Redesigning a minibinder against a Meloidogyne thiamin pyrophosphokinase protein

The target was a thiamin pyrophosphokinase thiamin-binding domain-containing protein from Meloidogyne, possibly one domain of it: MISRLFKPFDFVRQNADQLAVIAVDGPKTVLPNEWFTIWNSAKVRLCTDGAANNLVESCKSTKTKYPDLVVGDFDSITEDSKKYFESQKDCQVLKIDDQNTTDLTKTIGILMQKVGSFFVDKPLAAILVLGGLTGRFDHVMGTFNAMMLQIQGFPSIPIYLLDGTNVVMIVQQSDTNIELLEEPITGTCGLIPLVQRRTLVTTEGFKWELKETKLDYGHCVSSSNKIVKPQQLRIRSSEPIVFTFELKRSFGLV

The starting design was a helical minibinder of 85 residues: MSRKAKRYYQKAALYYQEALSASKYAGSSDNKKEAMKYMKQFMKYAKKALKYIKKHGDDDDEDDKVRRILRRMMRKVRRVARRLR

Co-folded model of the target and the binder:
Amino acid sequence: MISRLFKPFDFVRQNADQLAVIAVDGPKTVLPNEWFTIWNSAKVRLCTDGAANNLVESCKSTKTKYPDLVVGDFDSITEDSKKYFESQKDCQVLKIDDQNTTDLTKTIGILMQKVGSFFVDKPLAAILVLGGLTGRFDHVMGTFNAMMLQIQGFPSIPIYLLDGTNVVMIVQQSDTNIELLEEPITGTCGLIPLVQRRTLVTTEGFKWELKETKLDYGHCVSSSNKIVKPQQLRIRSSEPIVFTFELKRSFGLV
Amino acid sequence: MSRKAKRYYQKAALYYQEALSASKYAGSSDNKKEAMKYMKQFMKYAKKALKYIKKHGDDDDEDDKVRRILRRMMRKVRRVARRLR
């Protein structure tokens, strides 16, 4: 069985030069300093066309670096935002007309197409999606589908989502070890099935351990679980699942 | 640079990322096999990319940049592969 080790805090705190960030909602409201620290310290910054409108103000005020890539079908980006980003020397604004995929899927695709240009000496360590848990629920589900497609295509490159106090990752059908920092987490977590196949989960490091436990909507999900051994978490699953955990502070992965 | 060379370079770059990421976690025999599989795929597509760049001839700046990147990646993959053996 393939064994994996994930360290979600390390790529933002120690390895930001190996991090690609993708903003999907943009800063619609007042965001904590942690959001700006993550965005500005990453090696590569991308955003969807919907997020682009919300980034203009903070980029003009120099609070945020402008993105390396703005990607989408351009149904939601304003002409003013498009012109602003096109005028930035090192920003590419790319229209992708594929109606069969979400803007996040398109954006991940462009990142991976260009990965050789951005990540040569130090490889891509992780992809971090900023936002994606609010707004239309079908878009939230589309975000999870984009994350699933990425991990299926490139199983050795982790993808995480961070929105508010929520960290979300997909744990594959593998023997997964996870090292978390104790101080920044509340301990609240969840293990949620995603696929329509029989899903058996075994855990270590949780208050309510699973032992070949079937997770299935309409039967059992492991919401409201607790982390007991944050640096020694282990999840073995027969199918991909969501693992989510809660931070003490909004965007407190840094 | 030709369309075939570009496609092979893109595939090589992707397998490079997978190979190096998997190698960080090659503590088990299965992970070691996975990392070595990705390294073999990387080398295959890197060599194909270099072959088609050579056939194309003189598309100067982009071809030279890609050639340098691929050679650097190949050196790193060879170094990592030795550590895993």

The site comprised three stretches of the target: a helix and loop from M112 to L124, a loop around F154 and S156, and the N-terminal segment. The binder's first helix lay across the first two, its second helix met the N-terminal segment, and its third covered target V120 and D121. All structures and binding changes described here came from computation, and none was measured. Each candidate was made from the best design so far, called the working design, and compared with it.

Candidate 1. Y9H/Q10S/I69R changed the first and third helices. Binder Y9 had rested on target G116 and hydrogen-bonded to its backbone, Q10 had grazed target Q113, and I69 had packed against target V120. Once these substitutions were adopted, the binder was predicted to bind far more loosely, and the starting design stayed. No reliable bound structure emerged. Placing a charged arginine against a nonpolar valine may have been costly, but its effect could not be separated from the other two.

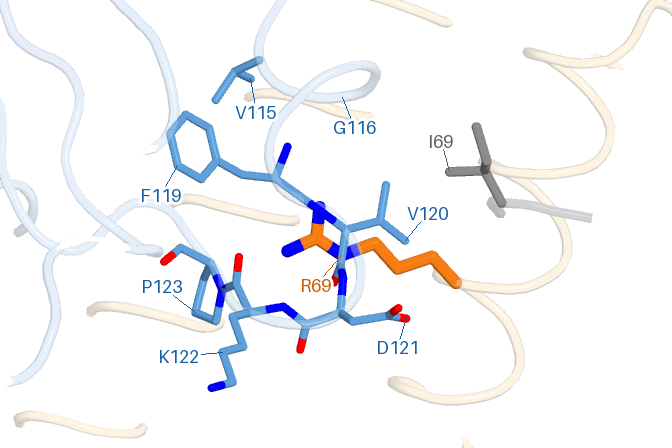
I69R laid onto the earlier design's pose near target V120 and D121, with the old side chain gray, the new one orange and target residues blue. Only one of the repeated predictions is pictured each time, with dashes for its possible hydrogen bonds; only those that persist from model to model count as bonds in the text.

Candidate 2. N31S shortened a second-helix residue that had leaned on target S3 and hydrogen-bonded to its backbone. Assuming the binder acquired it, the complex was expected to be about as stable as before, and N31 was retained. Serine kept the hydrogen bond while giving up the packing, which suggested that this packing contributed little.

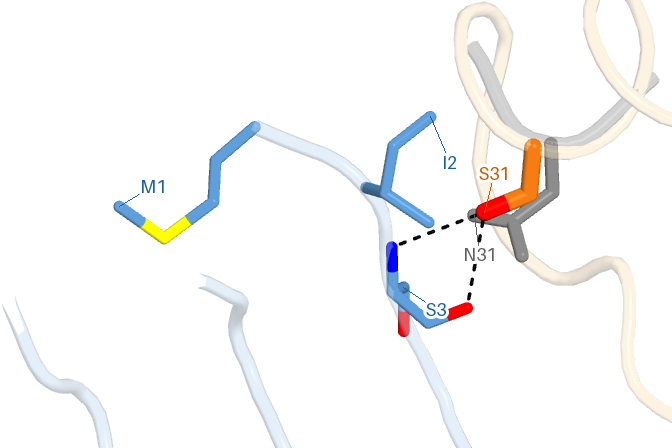
N31S beside target M1, I2 and S3.

Candidate 3. Q17F replaced a first-helix glutamine that had nestled against target V115 and P123 and hydrogen-bonded to the backbone of F119 and L124. With Q17F, the binder was expected to bind far less tightly, so the substitution was dropped. The variant could not be placed on the target with confidence. Although the neighbouring side chains were nonpolar, a phenyl ring offered the target backbone no hydrogen-bonding partner, and it may also have been too bulky.

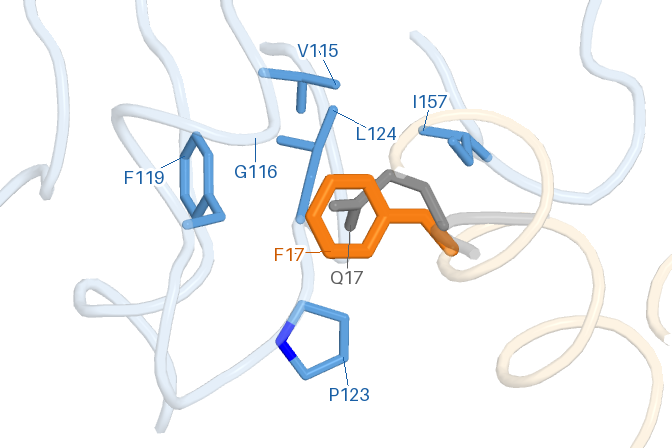
Q17F among target V115, F119, P123 and L124.

Candidate 4. Q10N/S21E/Y25H altered the first helix and the following loop. Binder Q10 had brushed target Q113, while S21 and Y25 had lain against target S156 and L5, respectively, each bonding to its partner's backbone. Once the set was introduced, modelled binding became much looser, and the working design stood. The binding arrangement was too uncertain to show new contacts. Glutamate may not have fitted where the small serine sat, though any of the substitutions could have contributed.

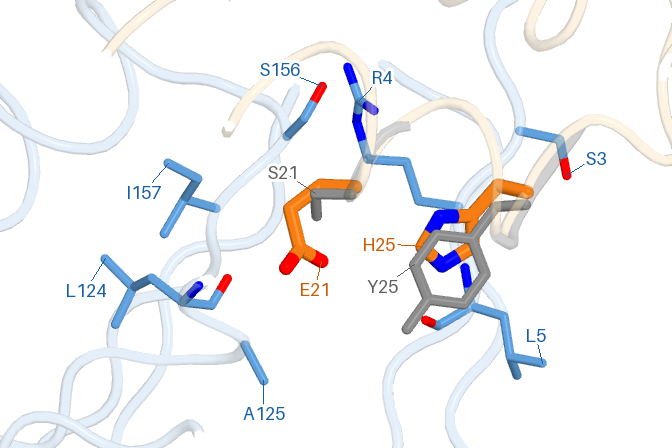
Y25H and S21E laid onto the earlier design's pose, near target L5, L124 and S156.

Candidate 5. E18F removed a first-helix glutamate that had packed against target F154 and hydrogen-bonded to both the backbone and side chain of S156. The resulting complex was predicted to be far less stable, and E18 stayed. No trustworthy pose was found. Pairing an aromatic ring with target F154 was chemically plausible, but it apparently could not make up for removing the polar partner of S156.

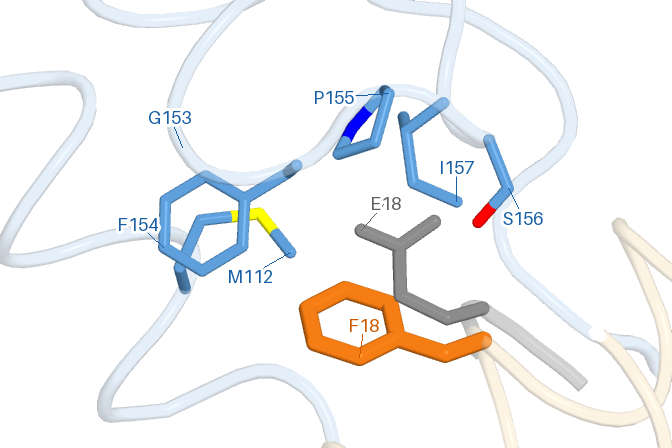
E18F near target F154, P155 and S156.

Candidate 6. Y9W enlarged the first-helix ring that had covered target G116 and bonded to its backbone. With Y9W, the binder was expected to bind more tightly, and this became the working design. Tryptophan still lay on G116 but made no hydrogen bond to it. Because glycine has no side chain, it leaves a shallow surface on a helix, and the broader ring probably covered that surface well enough to outweigh the lost bond.

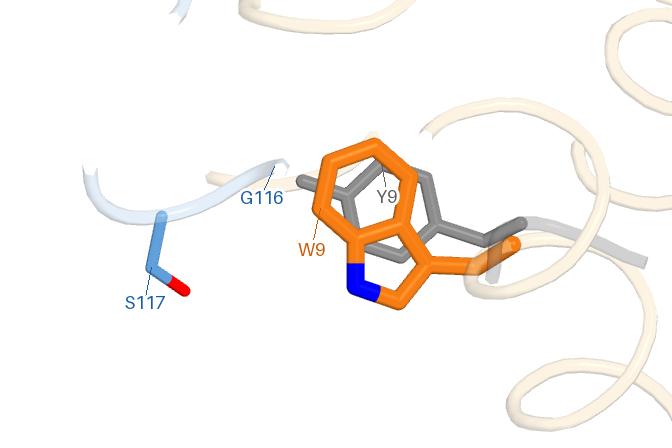
Y9W beside target G116 and S117.

Candidate 7. Q17N/N31Q/K33Q was added to the design carrying W9. Binder Q17 had contacted target V115, P123 and the backbone of F119 and L124, N31 had engaged target S3, and K33 in the second helix had no lasting target contact. Once this variant was adopted, the binder was predicted to bind more tightly, and all three substitutions were carried forward. N17 kept the packing against target P123 and the bond to L124, and Q31 kept only the bond to target S3. Elsewhere, binder Y25 gained contact with target K7 but lost its bond to L5, and binder D30 let go of target M1. These contacts did not explain the gain, and no single substitution could be credited.

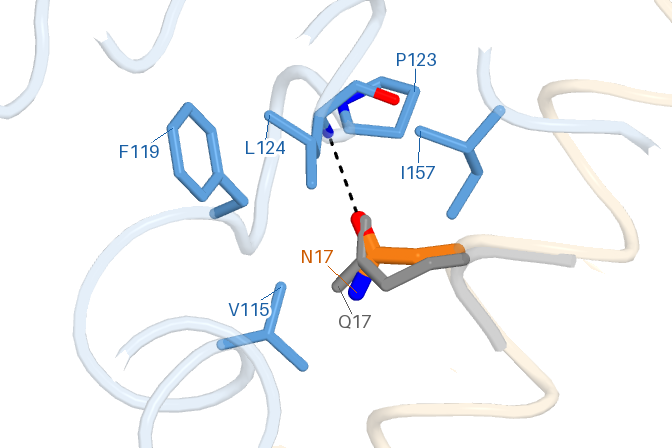
Q17N among target V115, F119, P123 and L124.

Candidate 8. A22R put a long, charged side chain in place of a first-helix alanine that had only skimmed target S156. Assuming the binder acquired it, the complex was expected to be less stable, so A22 remained. Arginine found no steady partner on the target. Binder Q10 and N17 gained packing against target Q113 and L124, respectively, but binder E18 lost its packing against F154 and S156 and its bond to the S156 backbone. The cost seemed to be indirect, arising from a disturbed neighbour one helical turn away.

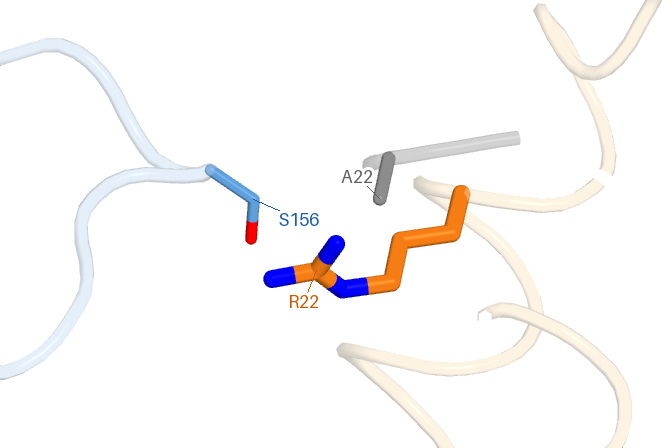
A22R beside target S156.

Candidate 9. A22V placed a branched, nonpolar residue at the same position, where alanine had lightly touched target S156. With A22V, the binder was expected to bind far less tightly, and alanine was again kept. Valine only grazed target R4 and S156. Binder Q10 gained contact with target Q113, but E18 lost packing against target S156, and Y16 and M73 lost theirs against target V120. Together with the arginine result, this suggested that extra bulk here shifted how the binder sat.

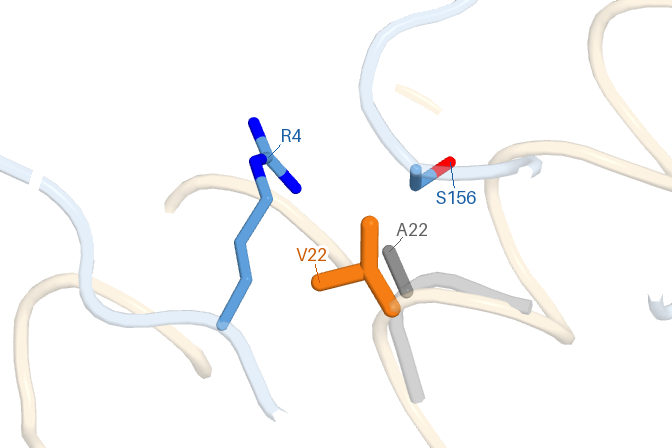
A22V near target R4 and S156.

Candidate 10. E18R reversed the charge of the residue that had rested against target F154 and S156 and hydrogen-bonded to the latter. Once arginine was in place, predicted binding was far looser, and the working design was unchanged. No dependable complex was obtained. Like phenylalanine, arginine has a large side chain that cannot accept hydrogen bonds, and either feature could have spoiled the fit to this loop.

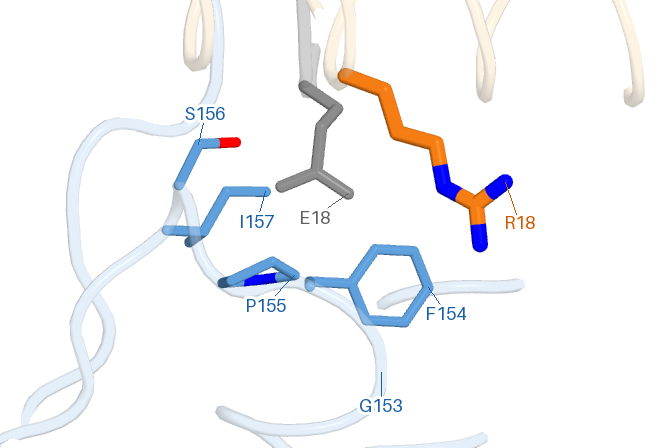
E18R beside the target stretch from G153 to I157.

Candidate 11. Y25W/Y38F/R72K made three conservative exchanges. Binder Y25 had lain against target L5 and K7, Y38 in the second helix had brushed target P155 and S156, and R72 in the third had formed a salt bridge with target D121. The variant complex was computed to be less stable, and the set was discarded. W25 kept both partners, F38 still grazed target S156, and K72 preserved the salt bridge. The nearly unchanged contacts left the loss unexplained.

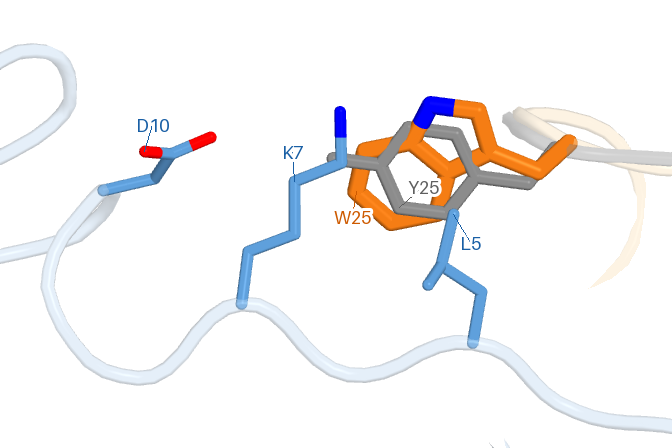
Y25W near target L5, K7 and D10.

Candidate 12. E18Q neutralized the glutamate that had engaged target F154 and S156, while preserving its shape. With E18Q, the binder was expected to bind about as tightly, and E18 was left in place. Glutamine still packed against F154, and a hydrogen bond involving backbone linked it to S156. Read alongside E18F and E18R, this implied that size and polarity mattered more here than negative charge.

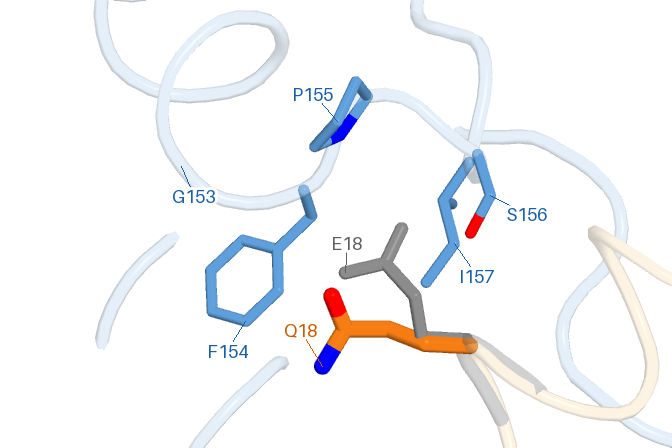
E18Q near target F154 and S156.

Candidate 13. L14M changed a first-helix leucine that had sat against target M112 and F154. Once methionine was adopted, the binder was predicted to bind more tightly, and M14 joined the working design. It kept both contacts and also reached target Q113, against which binder Q10 now packed as well. The longer, unbranched side chain probably followed this largely nonpolar surface more closely.

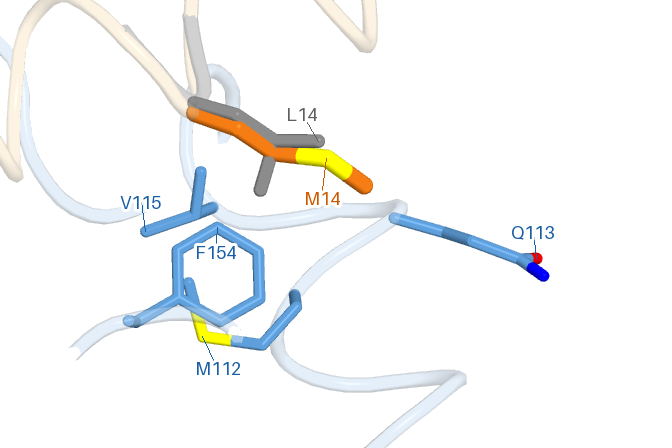
L14M among target M112, Q113, V115 and F154.

Candidate 14. N17D exchanged an amide for a carboxylate of nearly the same shape. In the working design, binder N17 had touched target V115 and P123 and bonded to the L124 backbone. Assuming the binder acquired N17D, the complex was expected to be far less stable, so N17 stayed. The variant had no convincing bound pose. Aspartate lacks the amide's hydrogen-bond donor, and it probably also brought an unpaired charge into nonpolar surroundings.

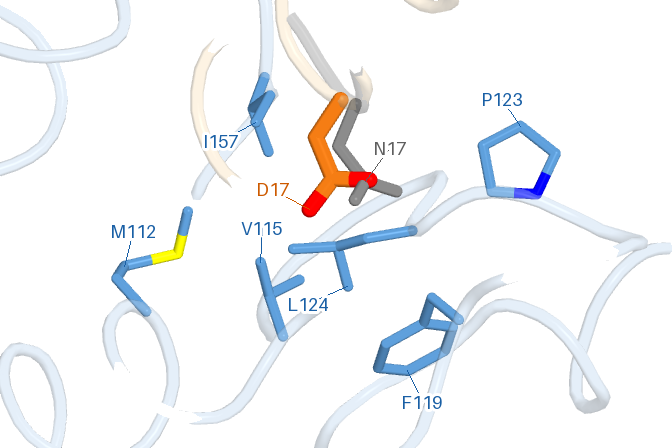
N17D laid onto the earlier design's pose, among target V115, F119, P123 and L124.

Candidate 15. N17L/D30F/I69Y altered every helix. Binder N17 had contacted target V115, P123 and the L124 backbone, D30 had scarcely reached target I2, and I69 had rested on target V120. With these substitutions, the binder was expected to bind far less tightly, and none was kept. Its position on the target could not be resolved. Losing the amide at position 17 was a likely cause, in keeping with the phenylalanine and aspartate results, although the two new rings may have shared the blame.

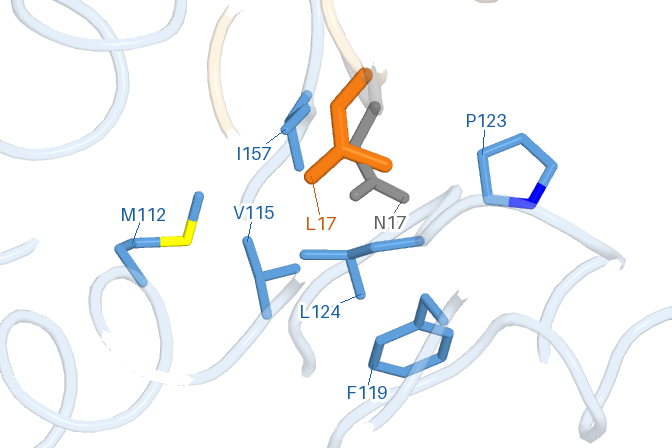
N17L near target V115, P123, L124 and I157.

Candidate 16. D30E lengthened a second-helix residue that had made only glancing contact with target I2. Once it was introduced, the binder was predicted to bind much as before, and D30 was retained. Glutamate likewise just brushed I2, suggesting that the added reach found nothing useful at this edge of the site.

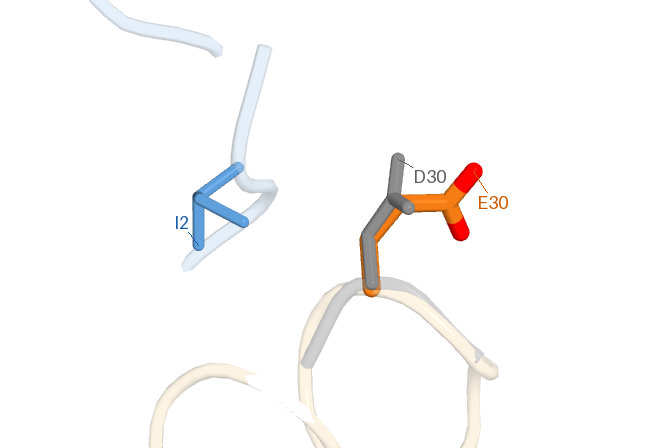
D30E beside target I2.

The best design overall was candidate 13, which carried Y9W/L14M/Q17N/N31Q/K33Q. It had a confidently modelled interface and was predicted to bind far more tightly than the starting design.

Its sequence was: MSRKAKRYWQKAAMYYNEALSASKYAGSSDQKQEAMKYMKQFMKYAKKALKYIKKHGDDDDEDDKVRRILRRMMRKVRRVARRLR

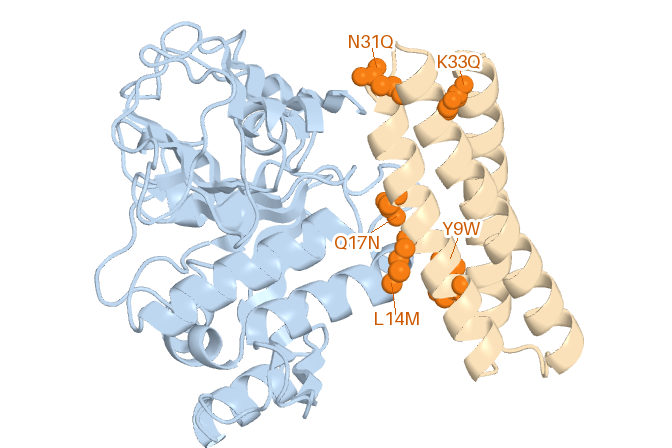
The whole final complex, with the target pale blue, the binder pale orange and the side chains that differ from the start shown as orange spheres.

Against this target, the predictions favored a first helix that combined nonpolar packing with hydrogen bonds to exposed loop backbone. They preferred a broad tryptophan ring at binder position 9, over target G116, and a flexible methionine at 14, against target M112, Q113 and F154. Position 17 appeared to need a neutral amide for the target's L124 backbone, and position 18 took either glutamate or glutamine beside target F154 and S156. Alanine fared best at 22.

Around that core, the best design kept binder Y16, I69 and M73 on target V120, L20 on target P123, S21 by target L124 and S156, and Y25 on target L5 and K7. Salt bridges joined binder E34 to target R4 and binder R72 to target D121. None of these supporting residues was tested alone, while peripheral positions 30 and 31 tolerated modest polar exchanges. The predictions disfavored a nonpolar or acidic residue at 17, a bulky aromatic or basic one at 18, and a larger side chain at 22.